# A nanobody against a bacterial helix-turn-helix domain, replacement by replacement

The target was a bacterial helix-turn-helix (HTH) domain: MSANERRAEIMRIMVARRQENMQVLASELGVSDRTIRNDIVALTAEYPLETYRGNGGGVRIAEWYHPHKNIMSQEQISVLEQLMEKADDAQKKVLDQMLREYGSNKYRPAV

The starting binder was a nanobody of 122 residues: QLQLVESGGGLVQPGGSLRLSCEASGFIKEILPSGWYRQAPGKQRELVAYIPRGGRTYYADSVKGRFTISRDNAKNTVYLQMNSLRPEDTAIYYCATIGLLDETGLTAKFYWGKGTPVTVSS

The two are predicted to dock like this:
């Protein structure tokens, strides 16, 4: 995996999870903690990422950064909302993440 | 250390304009991603506009078309041009920038200014 491919994957993870531990990213991507730290610093040129210390350290993305918002139609949103009513807890968590990331502004987290 | 000083706030009537400035000083050796945020009484701080080192600028939906963020790299200064001001724009406006915490660490943190108050009142 090239550095560019790895950094793109880091952004996909950060957009979905909003916050993650450095050691988890390093393990999932098969690289050292230092490599992940280098990638995060490089990514801050374009994306609002912040590192933090404590509890093993980590990275978070600005709460306002949602690059995929409003790409679903109202019909698609309505179908997902209907499925949410019958979903189990694990399915509800994923459906909520999809609605917050791809849906309308009404599902954006408060700032 | 990196220091951010905002200026240009004040009292203005609805429909008026203000230009906020954020001058960065201290140990600066590169163009810094920067943003303007605001906090009204009783509300959480919210993004107004963000200008990365490269790529596209970002605006809150409530200010699109009225506010413009820009940067003068020679002066290490970020600007917010605020036009067609409304009473709901009343807030303390904060400049923020991403910088490195130390020379050996691979850390990226937001640094914040003290804020400049903006009041839009008839």
């Amino acid at each position: 995996m090239s550095a560019n491919e790895r950094r793109a994957e880091i952004m996909r993870i950060m957009v979905a999870r909003r916050q993650e531990n450095m050691q988890v990213l390093a393990s999932e991507l098969g690289v050292s903690d230092r490599t992940i730290r280098n990638d995060i610093v490089a990514l801050t040129a374009e994306y609002p990422l912040e590192t933090y210390r404590g509890n093993g350290g980590g990275v978070r993305i600005a709460e306002w950064y949602h690059p995929h918002k409003n790409i679903m139609s109202q019909e698609q949103i309505s179908v997902l909302e209907q499925l949410m009513e019958k979903a189990d807890d694990a399915q509800k968590k994923v459906l909520d993440q999809m609605l917050r990331e791809y849906g309308s502004n009404k599902y954006r987290p408060a700032v | 250390q990196l220091q951010l000083v905002e200026s240009g706030g004040g009292l203005v009537q609805p429909g008026g304009s203000l230009r906020l400035s954020c001058e960065a000083s201290g140990f600066i050796k590169e163009i810094l991603p920067s943003g303007w945020y605001r906090q009204a009484p009783g509300k959480q701080r919210e993004l107004v506009a963000y200008i990365p080192r490269g790529g596209r600028t970002y605006y809150a939906d409530s200010v699109k078309g009225r506010f413009t963020i820009s940067r003068d790299n020679a002066k290490n200064t970020v600007y917010l041009q605020m036009n067609s001001l409304r009473p709901e724009d009343t807030a303390i406006y904060y400049c923020a920038t991403i910088g490195l915490l130390d020379e050996t660490g691979l850390t990226a943190k937001f640094y914040w200014g003290k804020g400049t108050p903006v009041t839009v009142s008839s």

The site ran from a target helix carrying Arg37, Asn38, Val41, Thr44, Ala45 and Glu46, through Pro48, into a strand carrying Glu50 and Thr51, and across to a loop bearing Trp64 and Tyr65. The binder's CDR3 loop lay against the helix and strand, CDR1 and CDR2 met the end of the helix, and CDR2 and framework residues gathered around target Trp64.

Numbering is sequential along each chain and follows no antibody scheme. Every structure and binding outcome here was predicted by computation, and none was measured. Each candidate was compared with the current lead, initially the starting nanobody.

## Ala108Val

We began in CDR3, where binder Ala108 hydrogen-bonded through its backbone to target Thr51. With valine there, the binder was predicted to bind about as avidly as the current lead, which stayed in place.

Valine kept the backbone bonds and reached target Thr44, but binder Tyr50, Ile98 and Leu100 lost their packing against target Pro48, Thr44 and Val41, respectively. The gain and losses may have cancelled.

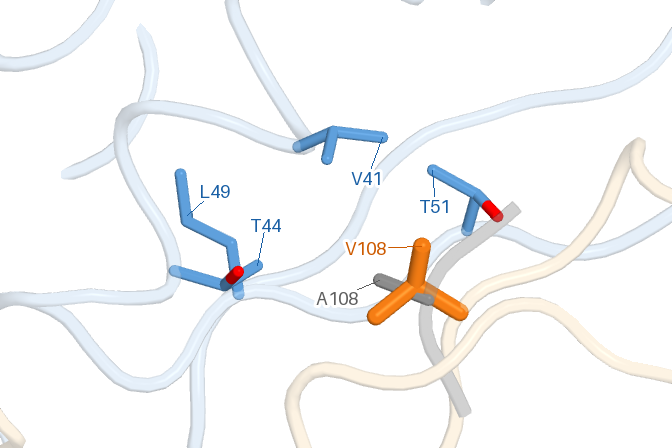
Ala108Val is shown with the old side chain in gray, the new one in orange, and target Val41, Thr44, Leu49 and Thr51 in blue. Here and below, any dashes link polar atoms that lie close in one sampled model; only those that persist from model to model count as bonds in the text.

## Tyr50Val

Binder Tyr50, in CDR2, rested against target Pro48 and Trp64. For the valine variant, the predicted strength of binding shrank sharply, and the replacement was dropped.

The complex could not be modelled reliably, so there were no new contacts to inspect. Proline and tryptophan both pack well against aromatic rings, and valine was probably too short to span them.

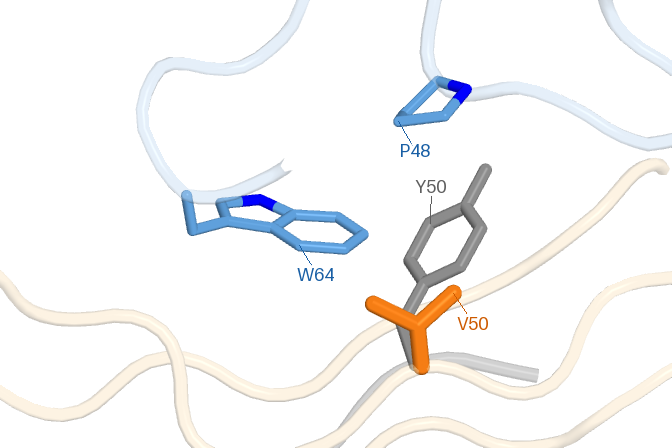
Tyr50Val is laid onto the earlier design's pose, beside target Pro48 and Trp64.

## Leu106Met

Binder Leu106, in CDR3, lay against Arg37 and Asn38 on the target helix. With methionine in its place, recognition of the target was expected to continue essentially unaltered, and leucine stayed.

Methionine touched the same residues. Its flexible, nonpolar side chain could presumably cover their carbon portions much as leucine had.

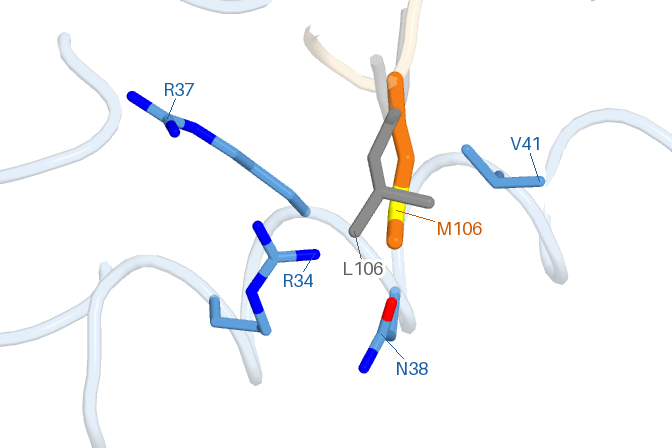
Leu106Met is shown with target Arg34, Arg37, Asn38 and Val41.

## Leu106Ser

The same binder leucine, packed against target Arg37 and Asn38, next became serine. In the modelled complex, this was an affinity-reducing change, and it was not kept.

Serine only grazed target Arg37 and Val41. Taken with methionine, this suggested that the position needed nonpolar reach, even though its partners were polar residues.

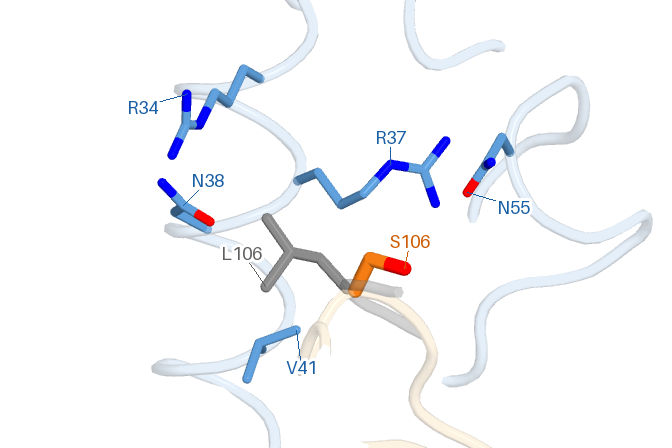
Leu106Ser is shown with target Arg34, Arg37, Asn38, Val41 and Asn55.

## Lys109Asn

Binder Lys109, in CDR3, made only glancing contact with target Glu50 and Thr51. The asparagine candidate was predicted to bind about as tightly as the current lead, so lysine remained.

Asparagine was just as loosely engaged. A lysine near a glutamate might look like a useful charge pair, but this one apparently contributed little.

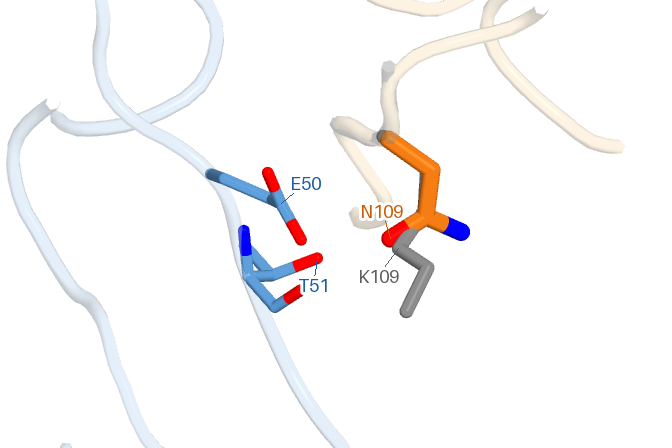
Lys109Asn appears beside target Glu50 and Thr51.

## Tyr50Leu/Tyr58Phe/Leu106Phe/Phe110Ser

In CDR2, binder Tyr50 touched target Pro48 and Trp64, and binder Tyr58 touched target Trp64 and Tyr65. In CDR3, Leu106 met target Arg37 and Asn38, while Phe110 covered target Pro48 and Glu50 and bonded to the latter through its backbone. With all four replaced, the computed strength of binding fell steeply, and the current lead stood.

No dependable binding arrangement emerged. Removing the rings at binder positions 50 and 110 was a plausible cause, though the four effects could not be separated.

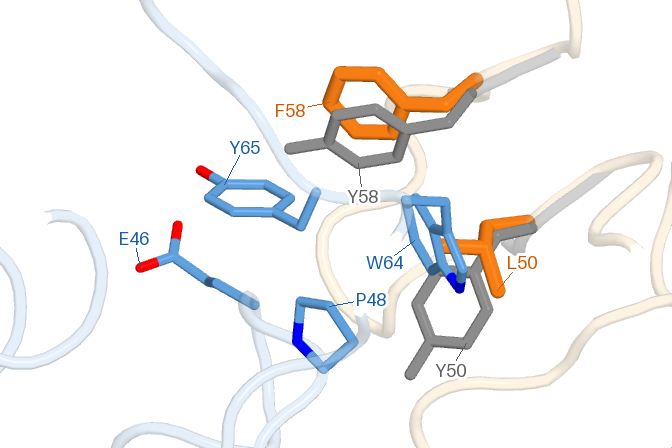
Tyr58Phe and Tyr50Leu are laid onto the earlier design's pose, with target Glu46, Pro48, Trp64 and Tyr65.

## Gly54Ser

Binder Gly54, in CDR2, shared a backbone-to-backbone hydrogen bond with target Ala45. With serine there, recognition was predicted to improve, and this candidate became the current lead.

Serine exchanged that bond for hydrogen bonds to target Glu46 from both its backbone and its side chain. A small hydroxyl-bearing residue probably engaged the end of the helix more fully than glycine could.

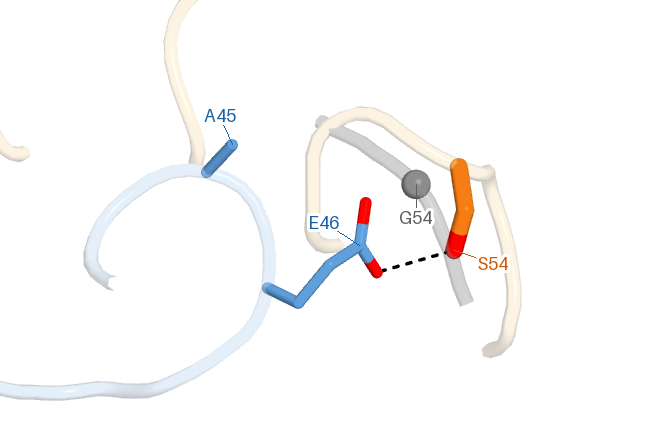
Gly54Ser is shown with target Ala45 and Glu46.

## Arg53Glu/Ser54Thr/Gly105Glu/Phe110Thr

Binder Arg53 held target Ala45 through packing and a backbone bond, and binder Ser54 bonded to target Glu46. In CDR3, Gly105 skimmed target Val41, and Phe110 lay over target Pro48 and Glu50. Replacing the four was predicted to be a strongly affinity-reducing change, and the set was discarded.

The binder shifted on the target. Its Glu53 and Thr54 bonded to the backbone of target Ala45, its Glu105 met target Arg53, and its Thr110 hydrogen-bonded to target Glu50 and Trp64. Binder Tyr50 gained contacts, but binder Tyr37 lost its bond to target Trp64, and binder Pro33 and Ile98 came off target Ala45 and Thr44. Losing the phenylalanine ring may have prompted the shift, although that replacement was never tested alone.

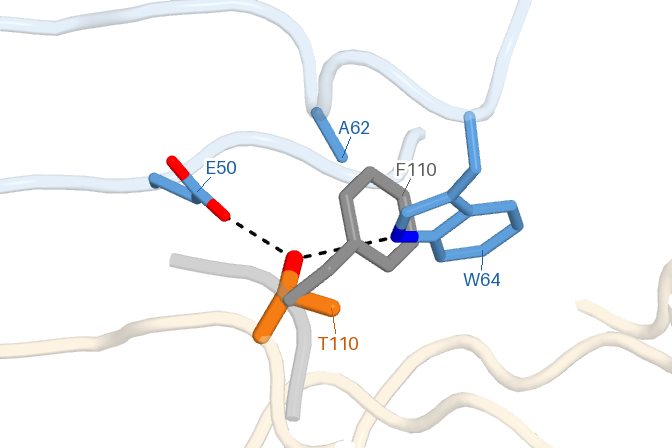
Phe110Thr is shown with the old binder laid onto the new pose, near target Glu50, Ala62 and Trp64.

## Gly105Asp

Binder Gly105, which scarcely reached target Val41, became aspartate. This candidate was expected to bind about as avidly as the current lead, and it was not adopted.

Aspartate formed a salt bridge with target Arg53, and binder Leu106 picked up target Val41. An exposed charge pair may repay little more than the cost of displacing its surrounding water.

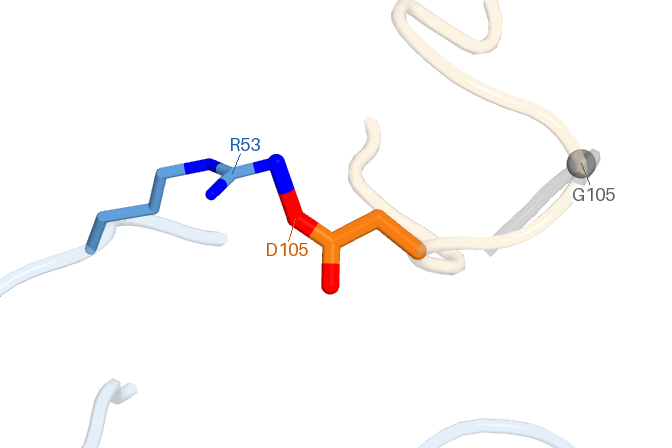
Gly105Asp is shown beside target Arg53, with the old binder laid onto the new pose.

## Ile98Leu

Binder Ile98, in CDR3, sat against target Thr44. For the leucine variant, the predicted strength of binding grew, and the current lead now carried both Ser54 and Leu98.

Leucine touched the same threonine, while binder Leu106 and Lys109 lost packing against target Asn38 and Glu50. The contacts did not explain the gain. Moving the side chain's branch one carbon outward may simply have eased the fit.

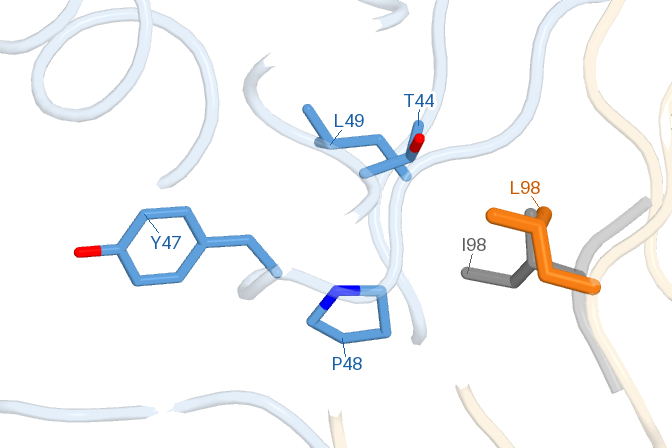
Ile98Leu is shown with target Thr44, Tyr47, Pro48 and Leu49.

## Leu101Asp

Binder Leu101, in CDR3, had no lasting contact with the target. With aspartate there, predicted recognition continued much as before, and the current lead was unchanged.

Aspartate found no regular partner either, which probably explained why so large a change in chemistry mattered so little.

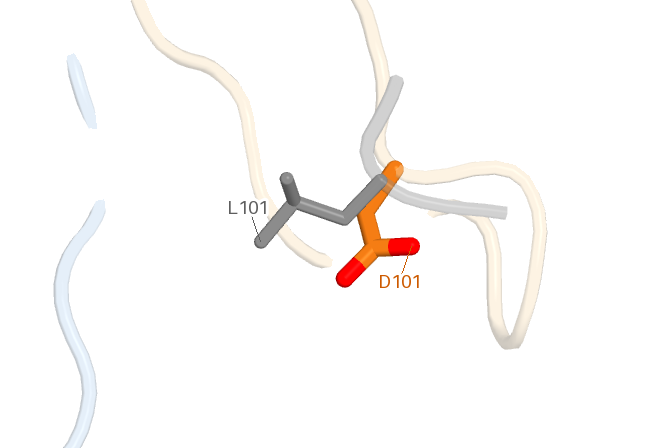
Leu101Asp is shown with no target residue near enough to draw.

## Pro33Asn/Thr107Ser/Ala108Gln/Phe110Ile

Binder Pro33, in CDR1, rested on target Ala45. In CDR3, Thr107 brushed target Thr51 and Arg53, Ala108 paired its backbone with target Thr51, and Phe110 covered target Pro48 and Glu50. Together, the four replacements greatly reduced the modelled affinity, and none was kept.

Binder Asn33 bonded to the backbone of target Thr44, binder Ser107 bonded to target Arg53, and CDR2 gained contacts with target Ala45 and Glu46. However, binder Gln108 lost the backbone pairing, Ile110 hardly reached target Glu50, and binder Leu98 left target Thr44. The new contacts apparently could not make up for loosening CDR3 from the strand.

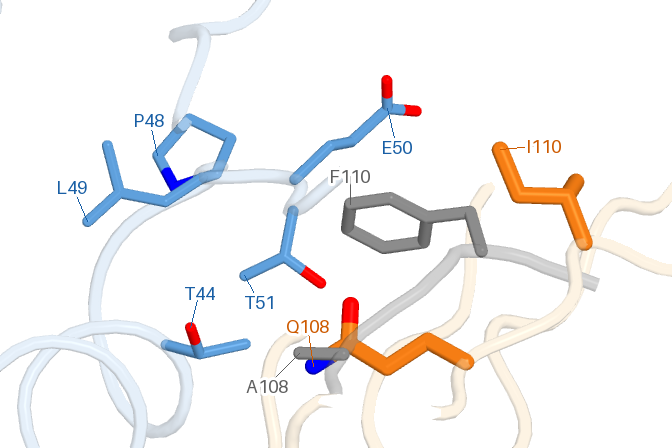
Ala108Gln and Phe110Ile are shown with target Thr44, Pro48, Leu49, Glu50 and Thr51.

## Arg53Ser/Ser54Thr/Leu101Asp/Gly105Asp

Binder Arg53 packed against target Ala45 and bonded to its backbone, while binder Ser54 hydrogen-bonded to target Glu46. In CDR3, Leu101 had no regular partner, and Gly105 grazed target Val41. With all four replaced, the binder was predicted to bind more avidly, and it became the current lead.

Binder Ser53 preserved the contacts arginine had made. Thr54 bonded to the backbone of target Ala45 and packed against both that residue and Glu46. Binder Asp105 formed a salt bridge with target Arg53, while binder Asp101 remained unengaged. Elsewhere, binder Leu106 regained target Asn38, and binder Pro33 and Phe110 eased off target Ala45 and Pro48.

Each aspartate had been neutral alone in earlier leads, so the CDR2 pair may have supplied the gain, but a combined effect was also possible.

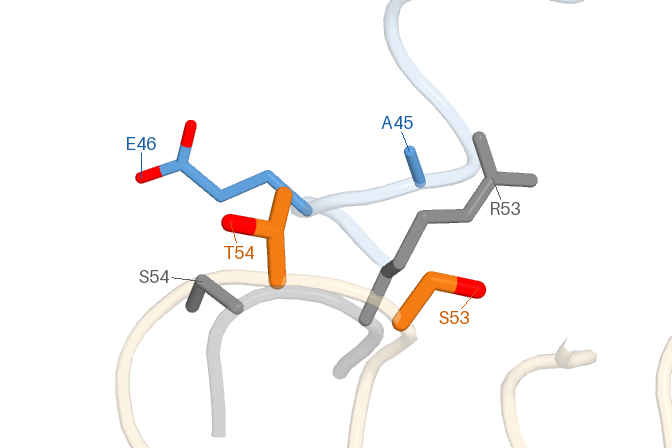
Ser54Thr and Arg53Ser appear beside target Ala45 and Glu46.

## Pro33Phe/Pro52Lys/Ala108Lys/Phe110His

Binder Pro33 now only brushed target Thr44 and Ala45, and binder Pro52, in CDR2, lay against target Glu46. In CDR3, Ala108 bonded to target Thr51, and Phe110 rested on target Glu50. For the variant replacing all four, the predicted strength of binding shrank drastically, and the current lead was retained.

The binder could not be placed with confidence. Larger side chains at three compact positions may have crowded the interface, but no single replacement could be blamed.

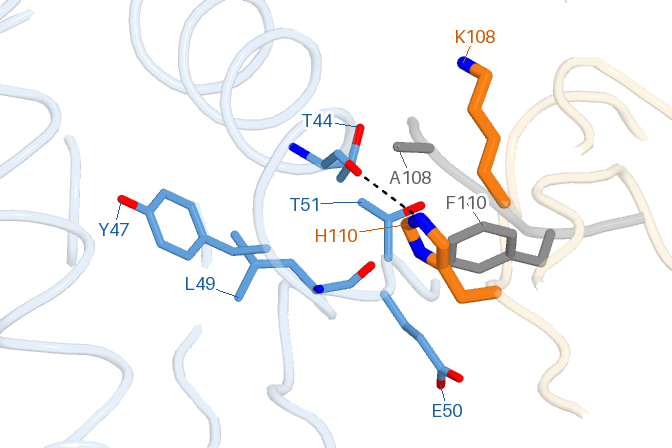
Ala108Lys and Phe110His are shown with target Thr44, Tyr47, Leu49, Glu50 and Thr51.

## Tyr50Phe/Thr54Asp/Tyr58Leu/Asp105Gly

Binder Tyr50 and Tyr58 together covered target Pro48, Trp64 and Tyr65. Binder Thr54 held target Ala45 and Glu46, and binder Asp105 paired with target Arg53. With these four replaced, recognition was expected to deteriorate severely, and the candidate was set aside.

Again there was no trustworthy model of the complex. Aspartate at binder position 54 might have repelled target Glu46, and changing both tyrosines might have disturbed the aromatic cluster.

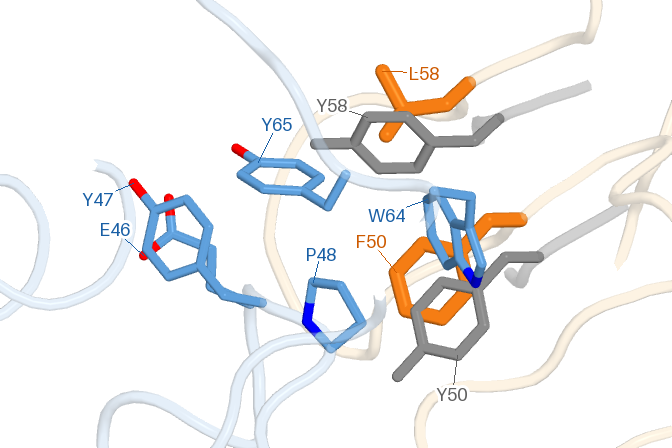
Tyr50Phe and Tyr58Leu are shown with target Glu46, Tyr47, Pro48, Trp64 and Tyr65.

## Leu98Tyr

Binder Leu98, which sat against target Thr44, became tyrosine. In the computed complex, this was a strongly affinity-reducing change, so leucine stayed.

Tyrosine kept that contact and added a hydrogen bond to the backbone of target Leu49, so the contacts alone did not account for the loss. The ring may have been too bulky for a space that accommodated isoleucine and leucine.

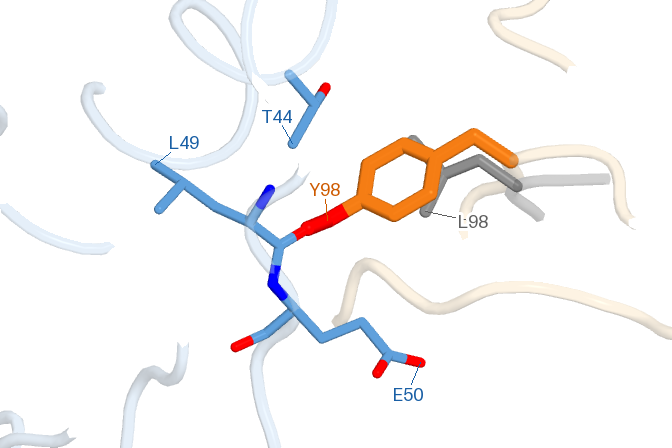
Leu98Tyr is shown with target Thr44, Leu49 and Glu50.

## Tyr58Phe

Binder Tyr58 leaned against target Trp64 and Tyr65. With phenylalanine there, the binder was predicted to bind about as avidly as the current lead, which kept its place.

Phenylalanine preserved both contacts, suggesting that the ring did the packing and the hydroxyl added little.

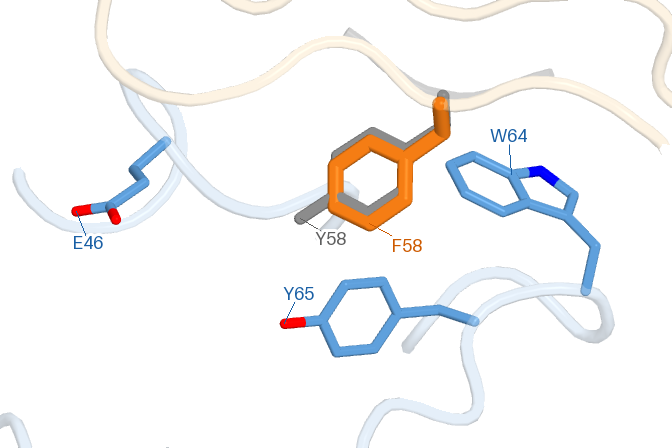
Tyr58Phe is shown with target Glu46, Trp64 and Tyr65.

## The resulting design and what the target wanted

The best design overall carried Arg53Ser/Gly54Thr/Ile98Leu/Leu101Asp/Gly105Asp: QLQLVESGGGLVQPGGSLRLSCEASGFIKEILPSGWYRQAPGKQRELVAYIPSTGRTYYADSVKGRFTISRDNAKNTVYLQMNSLRPEDTAIYYCATLGLDDETDLTAKFYWGKGTPVTVSS

Its predicted binding was far better than that of the starting nanobody. Its interface was modelled with confidence and also included a salt bridge from the binder's framework Asp61 to target Lys69.

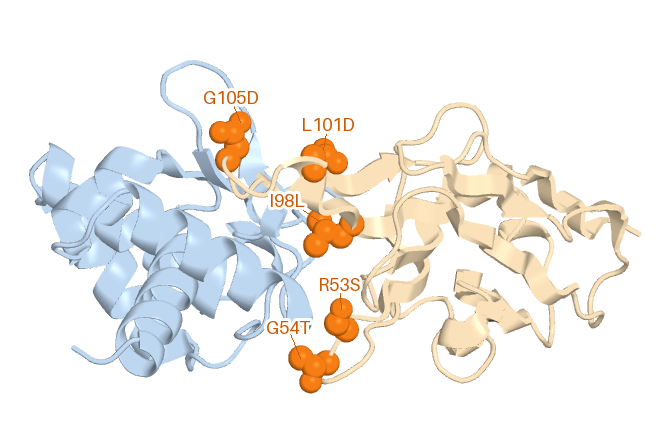
The whole final complex is shown with the target in pale blue, the binder in pale orange, and the side chains that differ from the start as orange spheres.

So what did this target want? Around target Pro48, Trp64 and Tyr65, the predictions favored aromatic packing: tyrosine at binder position 50 and either tyrosine or phenylalanine at 58, supported by framework Tyr37 and Leu47. At target Ala45 and Glu46, they favored a closely fitted CDR2, with Pro52, a backbone bond from position 53, and a small hydroxyl-bearing residue at 54.

In CDR3, they favored leucine at 98 against target Thr44, and leucine or methionine at 106 against the helix. Along the target strand, the better designs kept a compact residue at binder position 108, its backbone paired with target Thr51, and phenylalanine at 110 over target Glu50. Binder positions 101 and 109 tolerated the replacements tried, and the salt bridge from 105 brought no clear benefit alone.

The predictions argued against valine at binder position 50, serine at 106 and tyrosine at 98. They also disfavored every combination that removed Phe110, though none isolated it. Extra hydrogen bonds did not guarantee better predicted binding, and preserving the packing and backbone pairing appeared to matter more.